# Side-chain swaps in a minibinder against a Eubacteriales glutaredoxin

The target was a glutaredoxin from Eubacteriales, a member of a family of small thiol redox proteins. Its binding site combined a helical surface with neighbouring loops.

Target sequence: MKVIIYGSDICGDCLETKAYLKEHADESIQYNYFDITKSTGNLKRFLKLRDTMNLFAGVREGHTIGIPLFQFEDGTFTLNQQEAYQKMGI

Starting minibinder, 80 residues: GYHGFLVDDAGLDEDREILKDLLERVKRVHPKNAADADYLIAKLDAEKDLREAIHKAQLFAVYVMIGGTPSPSFLRFLFN

Co-folded model of the target and the binder:
Amino acid sequence: MKVIIYGSDICGDCLETKAYLKEHADESIQYNYFDITKSTGNLKRFLKLRDTMNLFAGVREGHTIGIPLFQFEDGTFTLNQQEAYQKMGI
Amino acid sequence: GYHGFLVDDAGLDEDREILKDLLERVKRVHPKNAADADYLIAKLDAEKDLREAIHKAQLFAVYVMIGGTPSPSFLRFLFN
Repeated sequence: MKVIIYGSDICGDCLETKAYLKEHADESIQYNYFDITKSTGNLKRFLKLRDTMNLFAGVREGHTIGIPLFQFEDGTFTLNQQEAYQKMGI
Repeated sequence: GYHGFLVDDAGLDEDREILKDLLERVKRVHPKNAADADYLIAKLDAEKDLREAIHKAQLFAVYVMIGGTPSPSFLRFLFN
């Protein structure tokens, strides 16, 4: 299973996700972590999702950034860490 | 060594405008941070070498938007 994660190392929830994946993900989970504070390219790709998707409607109204974001290869997205771990089987 | 923050010359003007727009959003929705956002917007307009100004603006904007309150030491890091 392939997973793309948008996050940032200045975000506590994102650091918790990195630690959780390090401890619980096995070789069947192939994930890539893109830090949106380490390149403007990562930021631009993330903001396009954040500004256009209904998943982020509450995030936009609540004036938060919306990380960590999990993107699965089946085309589904979640902002919920526990839902993401359950979908990964961990 | 390997740097995690990279901006090529072809994208610097686009990146400047993206960060200015993001900082304007920060001003509207986090008004207690507006003075610092204005300072960073002014630096993005005034800097001849934009890489550092863009990186600092990006860190500030994301930090505020995740609910952080910039400390004096964090601001010193950003504005030095």

The helical part of the site comprised target Thr40, Leu43, Lys44, Leu47, Arg50 and Asp51. The loops contributed Ile10, Cys11, Ile36 to Ser39, His63 to Ile65, and Ile67. The binder faced this surface mainly with its first and third helices.

All structures and outcomes described here were computed, and none was measured. Each mutant was made from, and compared with, the working design, meaning the best design up to that point.

## His30Asp and Leu59Asn

The mutant combining His30Asp and Leu59Asn ranked far worse than the starting design. Binder His30, in a loop, had rested against target His63 and hydrogen-bonded to its backbone, while Leu59 in helix 3 had touched target Thr37. Small polar replacements may have weakened both patches, but the mutant could not be placed reliably, and neither swap could be blamed alone.

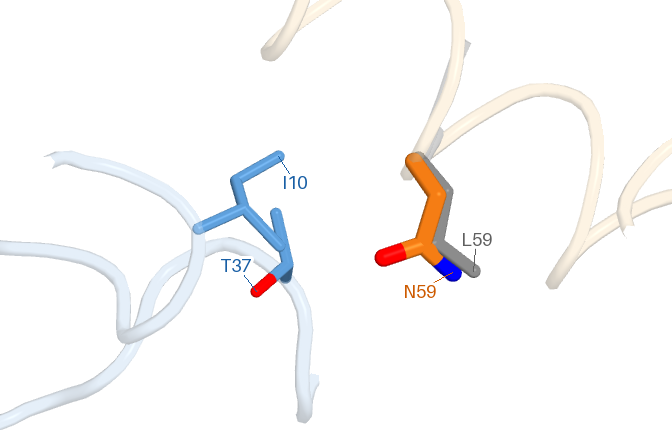
Leu59Asn, with the old side chain in gray, the new one in orange, and target Ile10 and Thr37 in blue. Throughout, dashed lines are the polar contacts of just the one model drawn; only those that persist from model to model count as bonds in the text.

## Leu59Ile

Leu59Ile left predicted binding about the same and was not kept. Where leucine had packed against target Thr37, isoleucine only grazed Thr37 and Ile10, and binder Phe5 lost its contacts with target Lys38, Ser39 and Thr40. Neither snug packing at position 59 nor those Phe5 contacts seemed essential.

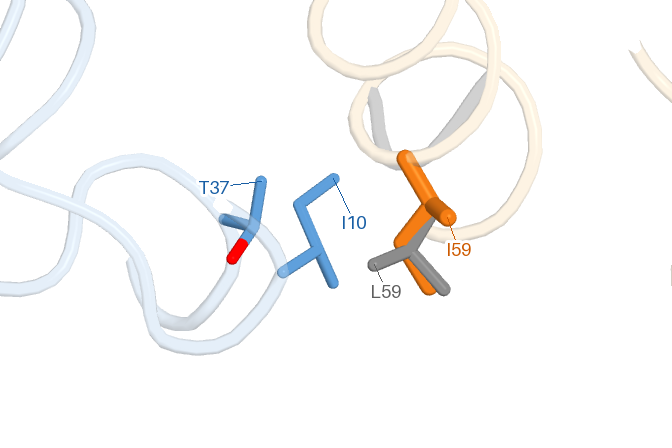
Leu59Ile beside target Ile10 and Thr37.

## Asp15Lys and Val29Met

Together, Asp15Lys and Val29Met gave a much poorer predicted binder. In helix 1, Asp15 had formed a hydrogen bond with target Thr40 and a salt bridge with target Lys44, and Val29 had touched target His63. No dependable complex emerged for the mutant. Placing a positive charge beside Lys44 was a plausible cause, although the methionine may also have contributed.

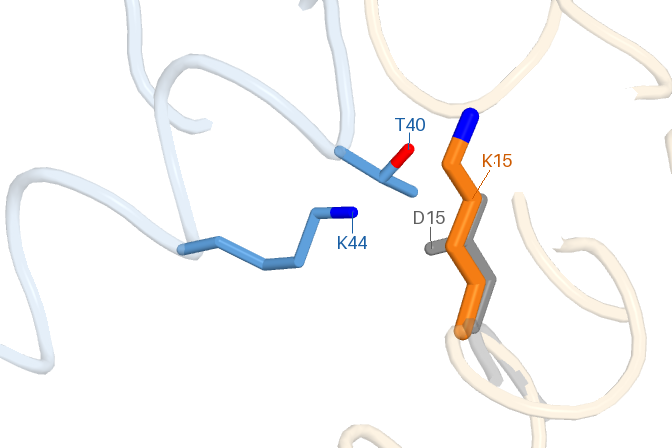
Asp15Lys near target Thr40 and Lys44, with the mutant laid onto the earlier design's pose.

## Leu19Lys

Leu19Lys came out far behind in the prediction. The leucine, in helix 1, had made a hydrophobic contact with target Leu43, and with lysine the binder's position became uncertain. A charge was probably costly in this nonpolar setting, whether for the interface or for the binder's own fold.

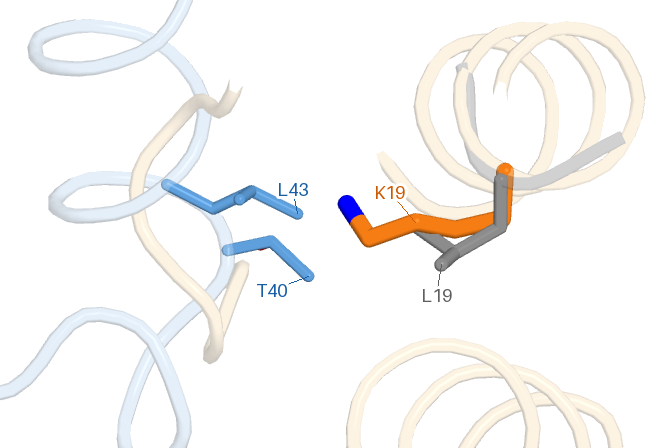
Leu19Lys, superimposed on the earlier design's pose, with target Thr40 and Leu43.

## Ile18Phe

With Ile18Phe, predicted binding was much stronger, and this mutant became the working design. Isoleucine at this helix 1 position had packed only against target Lys44, whereas phenylalanine also reached Leu43 and Leu47. The larger ring appeared to cover a hydrophobic patch formed by the two leucines and the aliphatic stem of the lysine. The gain came even though binder Leu19 lost its contact with target Leu43.

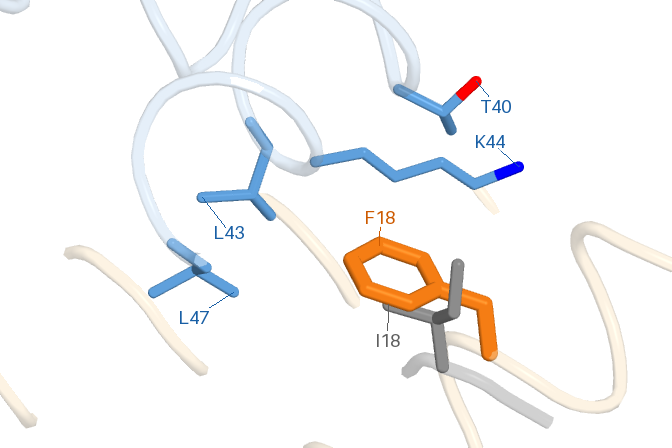
Ile18Phe with target Thr40, Leu43, Lys44 and Leu47.

## Tyr63Phe

Tyr63Phe ranked about level with the working design, which stayed as it was. Both rings, projecting from helix 3, lay against target Ile10. The tyrosine hydroxyl therefore seemed to add little to this nonpolar contact.

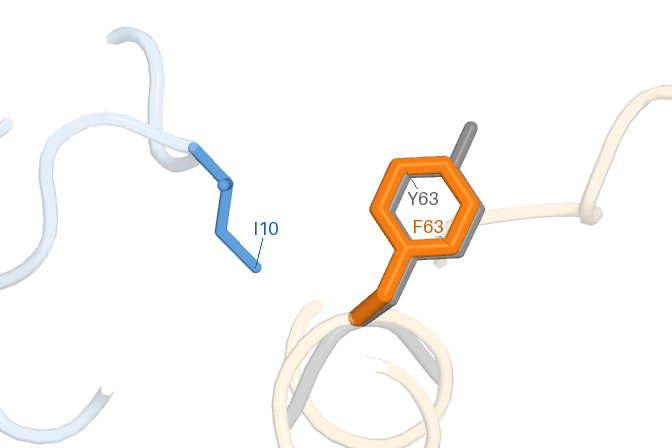
Tyr63Phe next to target Ile10.

## Val29Asp

The Val29Asp mutant came out ahead in the prediction, and the swap was carried forward alongside Phe18. Like valine, aspartate sat against target His63, with no new hydrogen bond or salt bridge, so the contacts did not explain the gain. A carboxylate might suit the surroundings of a histidine better than a nonpolar group does, but this remained conjecture.

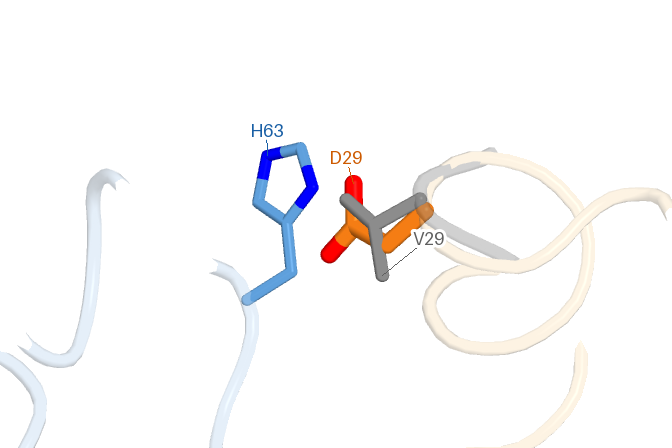
Val29Asp beside target His63.

## Phe18Tyr and Ile54Gly

Pairing Phe18Tyr with Ile54Gly made predicted binding far weaker. Binder Phe18 had covered target Leu43, Lys44 and Leu47, while Ile54 in helix 3 had only brushed target Thr40. The mutant had no trustworthy docked arrangement. A hydroxyl may have been unwelcome near the leucines, or glycine may have destabilized the helix and its packing; the two effects could not be separated.

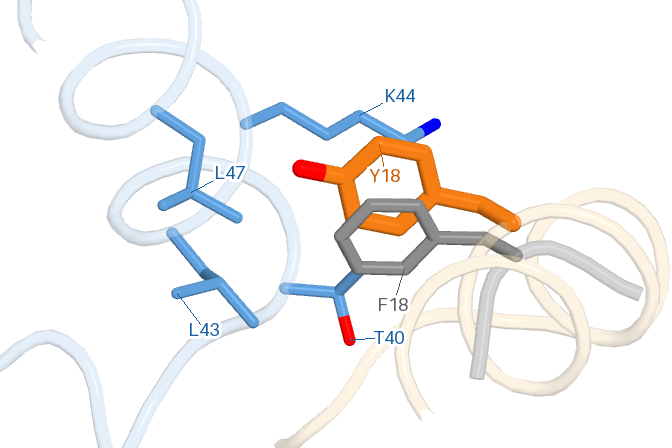
Phe18Tyr with target Thr40, Leu43, Lys44 and Leu47.

## Ile66Thr

Ile66Thr made little difference to the ranking and was not adopted. In helix 3, isoleucine had contacted target Ile10, Cys11 and Ile65, of which the smaller, more polar threonine retained only Ile65. Broad hydrophobic coverage from this position was apparently dispensable.

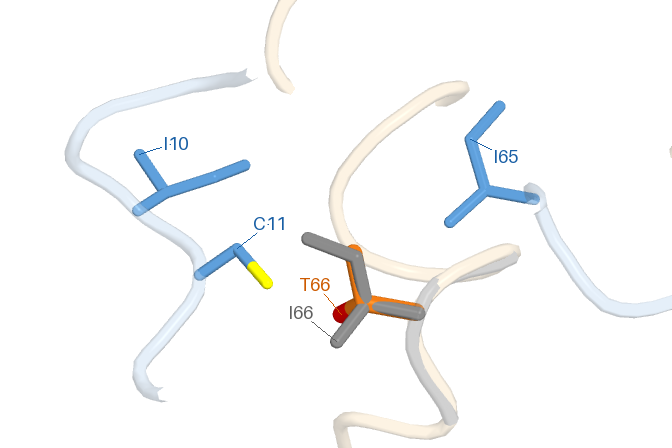
Ile66Thr near target Ile10, Cys11 and Ile65.

## Val62Ala

Val62Ala ranked far worse. The valine, in helix 3, had nestled among target loop residues Ile10, Ile36 and Thr37, and with alanine no reliable binding mode was found. So large an effect from removing two methyl groups suggested that filling this largely hydrophobic space was central to the interface.

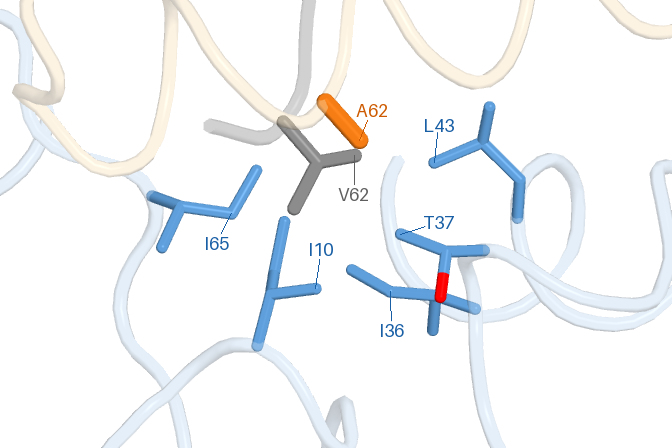
Val62Ala among target Ile10, Ile36, Thr37, Leu43 and Ile65.

## Gln58Met

Predicted binding was essentially unchanged by Gln58Met, so glutamine stayed. From helix 3, it had hydrogen-bonded to the backbone of target Ile36 and Ser39 and packed against Thr37, Thr40 and Leu43. Methionine lost the hydrogen bonds but kept the packing and extended it to Ser39, while binder Met65 gained a contact with target Thr64. The added packing may have offset the loss, or the bonds may have been worth little.

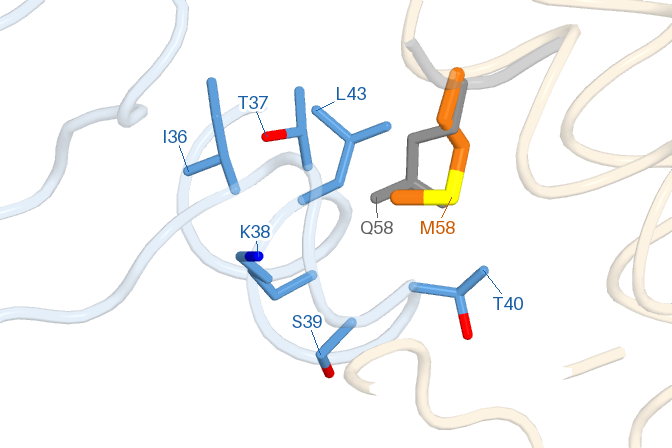
Gln58Met with target Ile36 to Thr40 and Leu43.

## Gly4Ala

Gly4Ala came out about even and was set aside. Glycine, early in helix 1, had scarcely reached target Lys38, and alanine made no persistent contact with the target. This was consistent with a position at the margin of the interface.

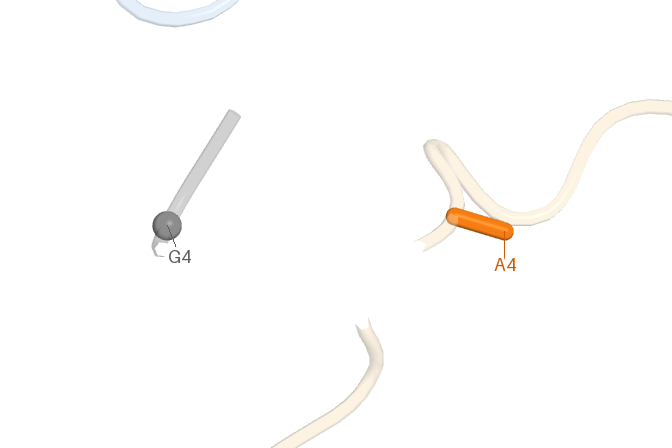
Gly4Ala, with the old binder laid onto the new pose and no target residue close enough to be drawn.

## Gln58Ala

The Gln58Ala mutant was a comparable predicted binder and did not replace the working design. Alanine gave up glutamine's hydrogen bonds and only skimmed target Thr37 and Leu43. Elsewhere, binder Phe5 gained a contact with target Thr40, and binder Leu6 met target Ser39 and formed a backbone-to-backbone hydrogen bond with Thr40. These contacts may have compensated. Taken with the methionine mutant, the result implied that the glutamine was replaceable despite its extensive contacts.

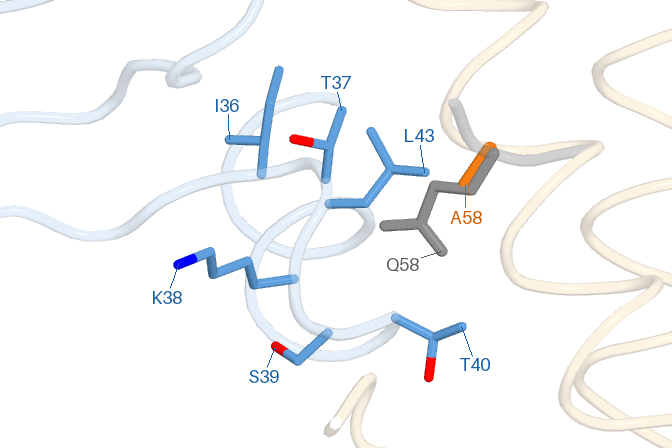
Gln58Ala with target Ile36 to Thr40 and Leu43.

## Val62Ile and Met65Tyr

Val62Ile and Met65Tyr, both in helix 3, together left the ranking much as it was and were not retained. Ile62 kept valine's contacts with target Ile36 and Thr37 but exchanged Ile10 for Leu43 and Ile65. Tyr65 preserved methionine's packing and backbone hydrogen bond with target Ile65, and added target His63 and Thr64. The larger pair seemed to fit, although its wider reach brought no net benefit.

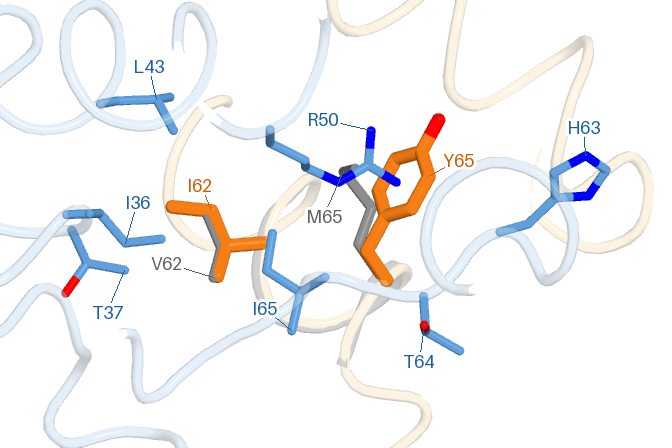
Val62Ile and Met65Tyr with target Ile36, Thr37, Leu43, Arg50 and His63 to Ile65.

## Tyr39Arg and Tyr63Phe

The mutant carrying Tyr39Arg and Tyr63Phe ranked better, and both swaps entered the working design. Binder position 39, in helix 2, had no stable target contact with either side chain. Phe63 lay against target Ile10 as tyrosine had, and binder Ile66 picked up a contact with target Ile67. Tyr63Phe alone had been neutral, which hinted at an indirect effect of Arg39. That comparison preceded Val29Asp, however, so neither swap could be firmly credited.

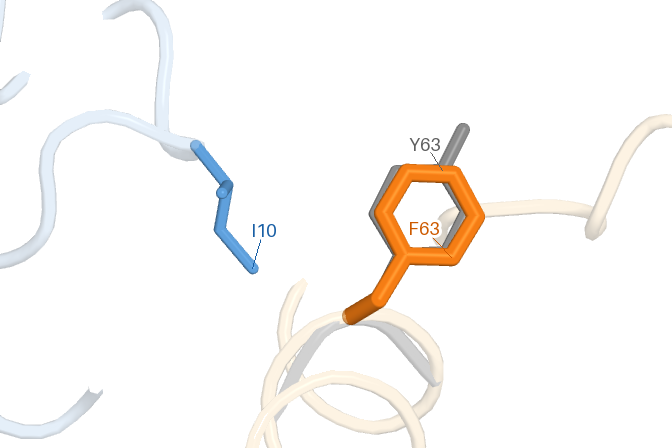
Tyr63Phe beside target Ile10.

## Asp29Leu and Met65Arg

With Asp29Leu and Met65Arg, the design fell far behind in the prediction. Binder Asp29 had touched target His63, and Met65 had packed against target Ile65 and paired with its backbone. The mutant's placement was too uncertain to assign contacts. Leucine removed the previously favorable aspartate, and arginine may have been ill suited to nonpolar Ile65 or repelled by target Arg50. Either swap could have been responsible.

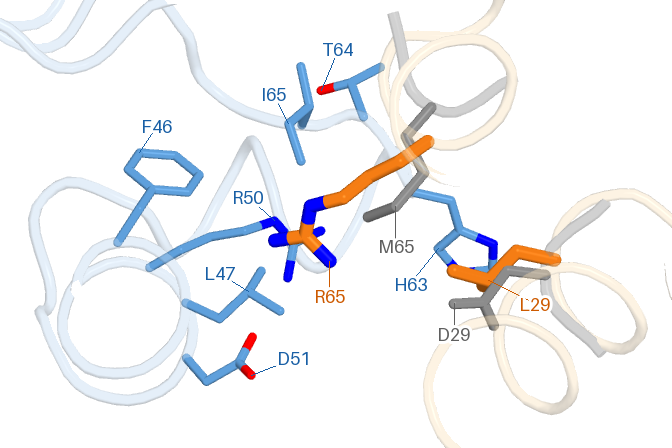
Asp29Leu and Met65Arg, laid onto the earlier design's pose, near target Phe46, Leu47, Arg50, Asp51 and His63 to Ile65.

## The resulting design and what the predictions favored

The best design carried Ile18Phe, Val29Asp, Tyr39Arg and Tyr63Phe. It ranked far better than the start, and its interface was predicted with confidence.

Final sequence: GYHGFLVDDAGLDEDREFLKDLLERVKRDHPKNAADADRLIAKLDAEKDLREAIHKAQLFAVFVMIGGTPSPSFLRFLFN

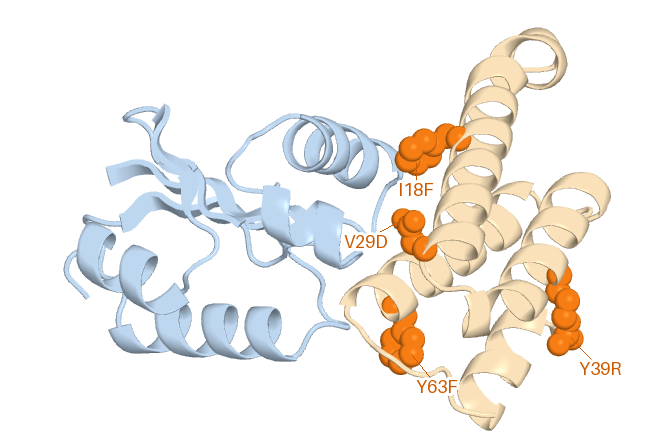
The whole final complex, with the target in pale blue, the binder in pale orange and the side chains that differ from the start as orange spheres.

The predictions favored two hydrophobic anchors on the binder: phenylalanine at position 18, over target Leu43, Lys44 and Leu47, and a branched aliphatic side chain at position 62, against target Ile36 and Thr37. They also preferred aspartate to valine at position 29, beside target His63. Binder Asp15, opposite target Thr40 and Lys44, and His30, bonded to the target His63 backbone, appeared worth keeping, although each was changed only in a double mutant. Arg39 and Phe63 helped as a pair, while binder positions 4, 58, 59 and 66 tolerated the single swaps tried.

The clearest changes to avoid were shrinking binder position 62 to alanine and replacing nonpolar Leu19 with lysine. Less directly, the paired swaps cautioned against positive charge at positions 15 and 65, small polar residues at 30 and 59, and tyrosine at 18 together with glycine at 54.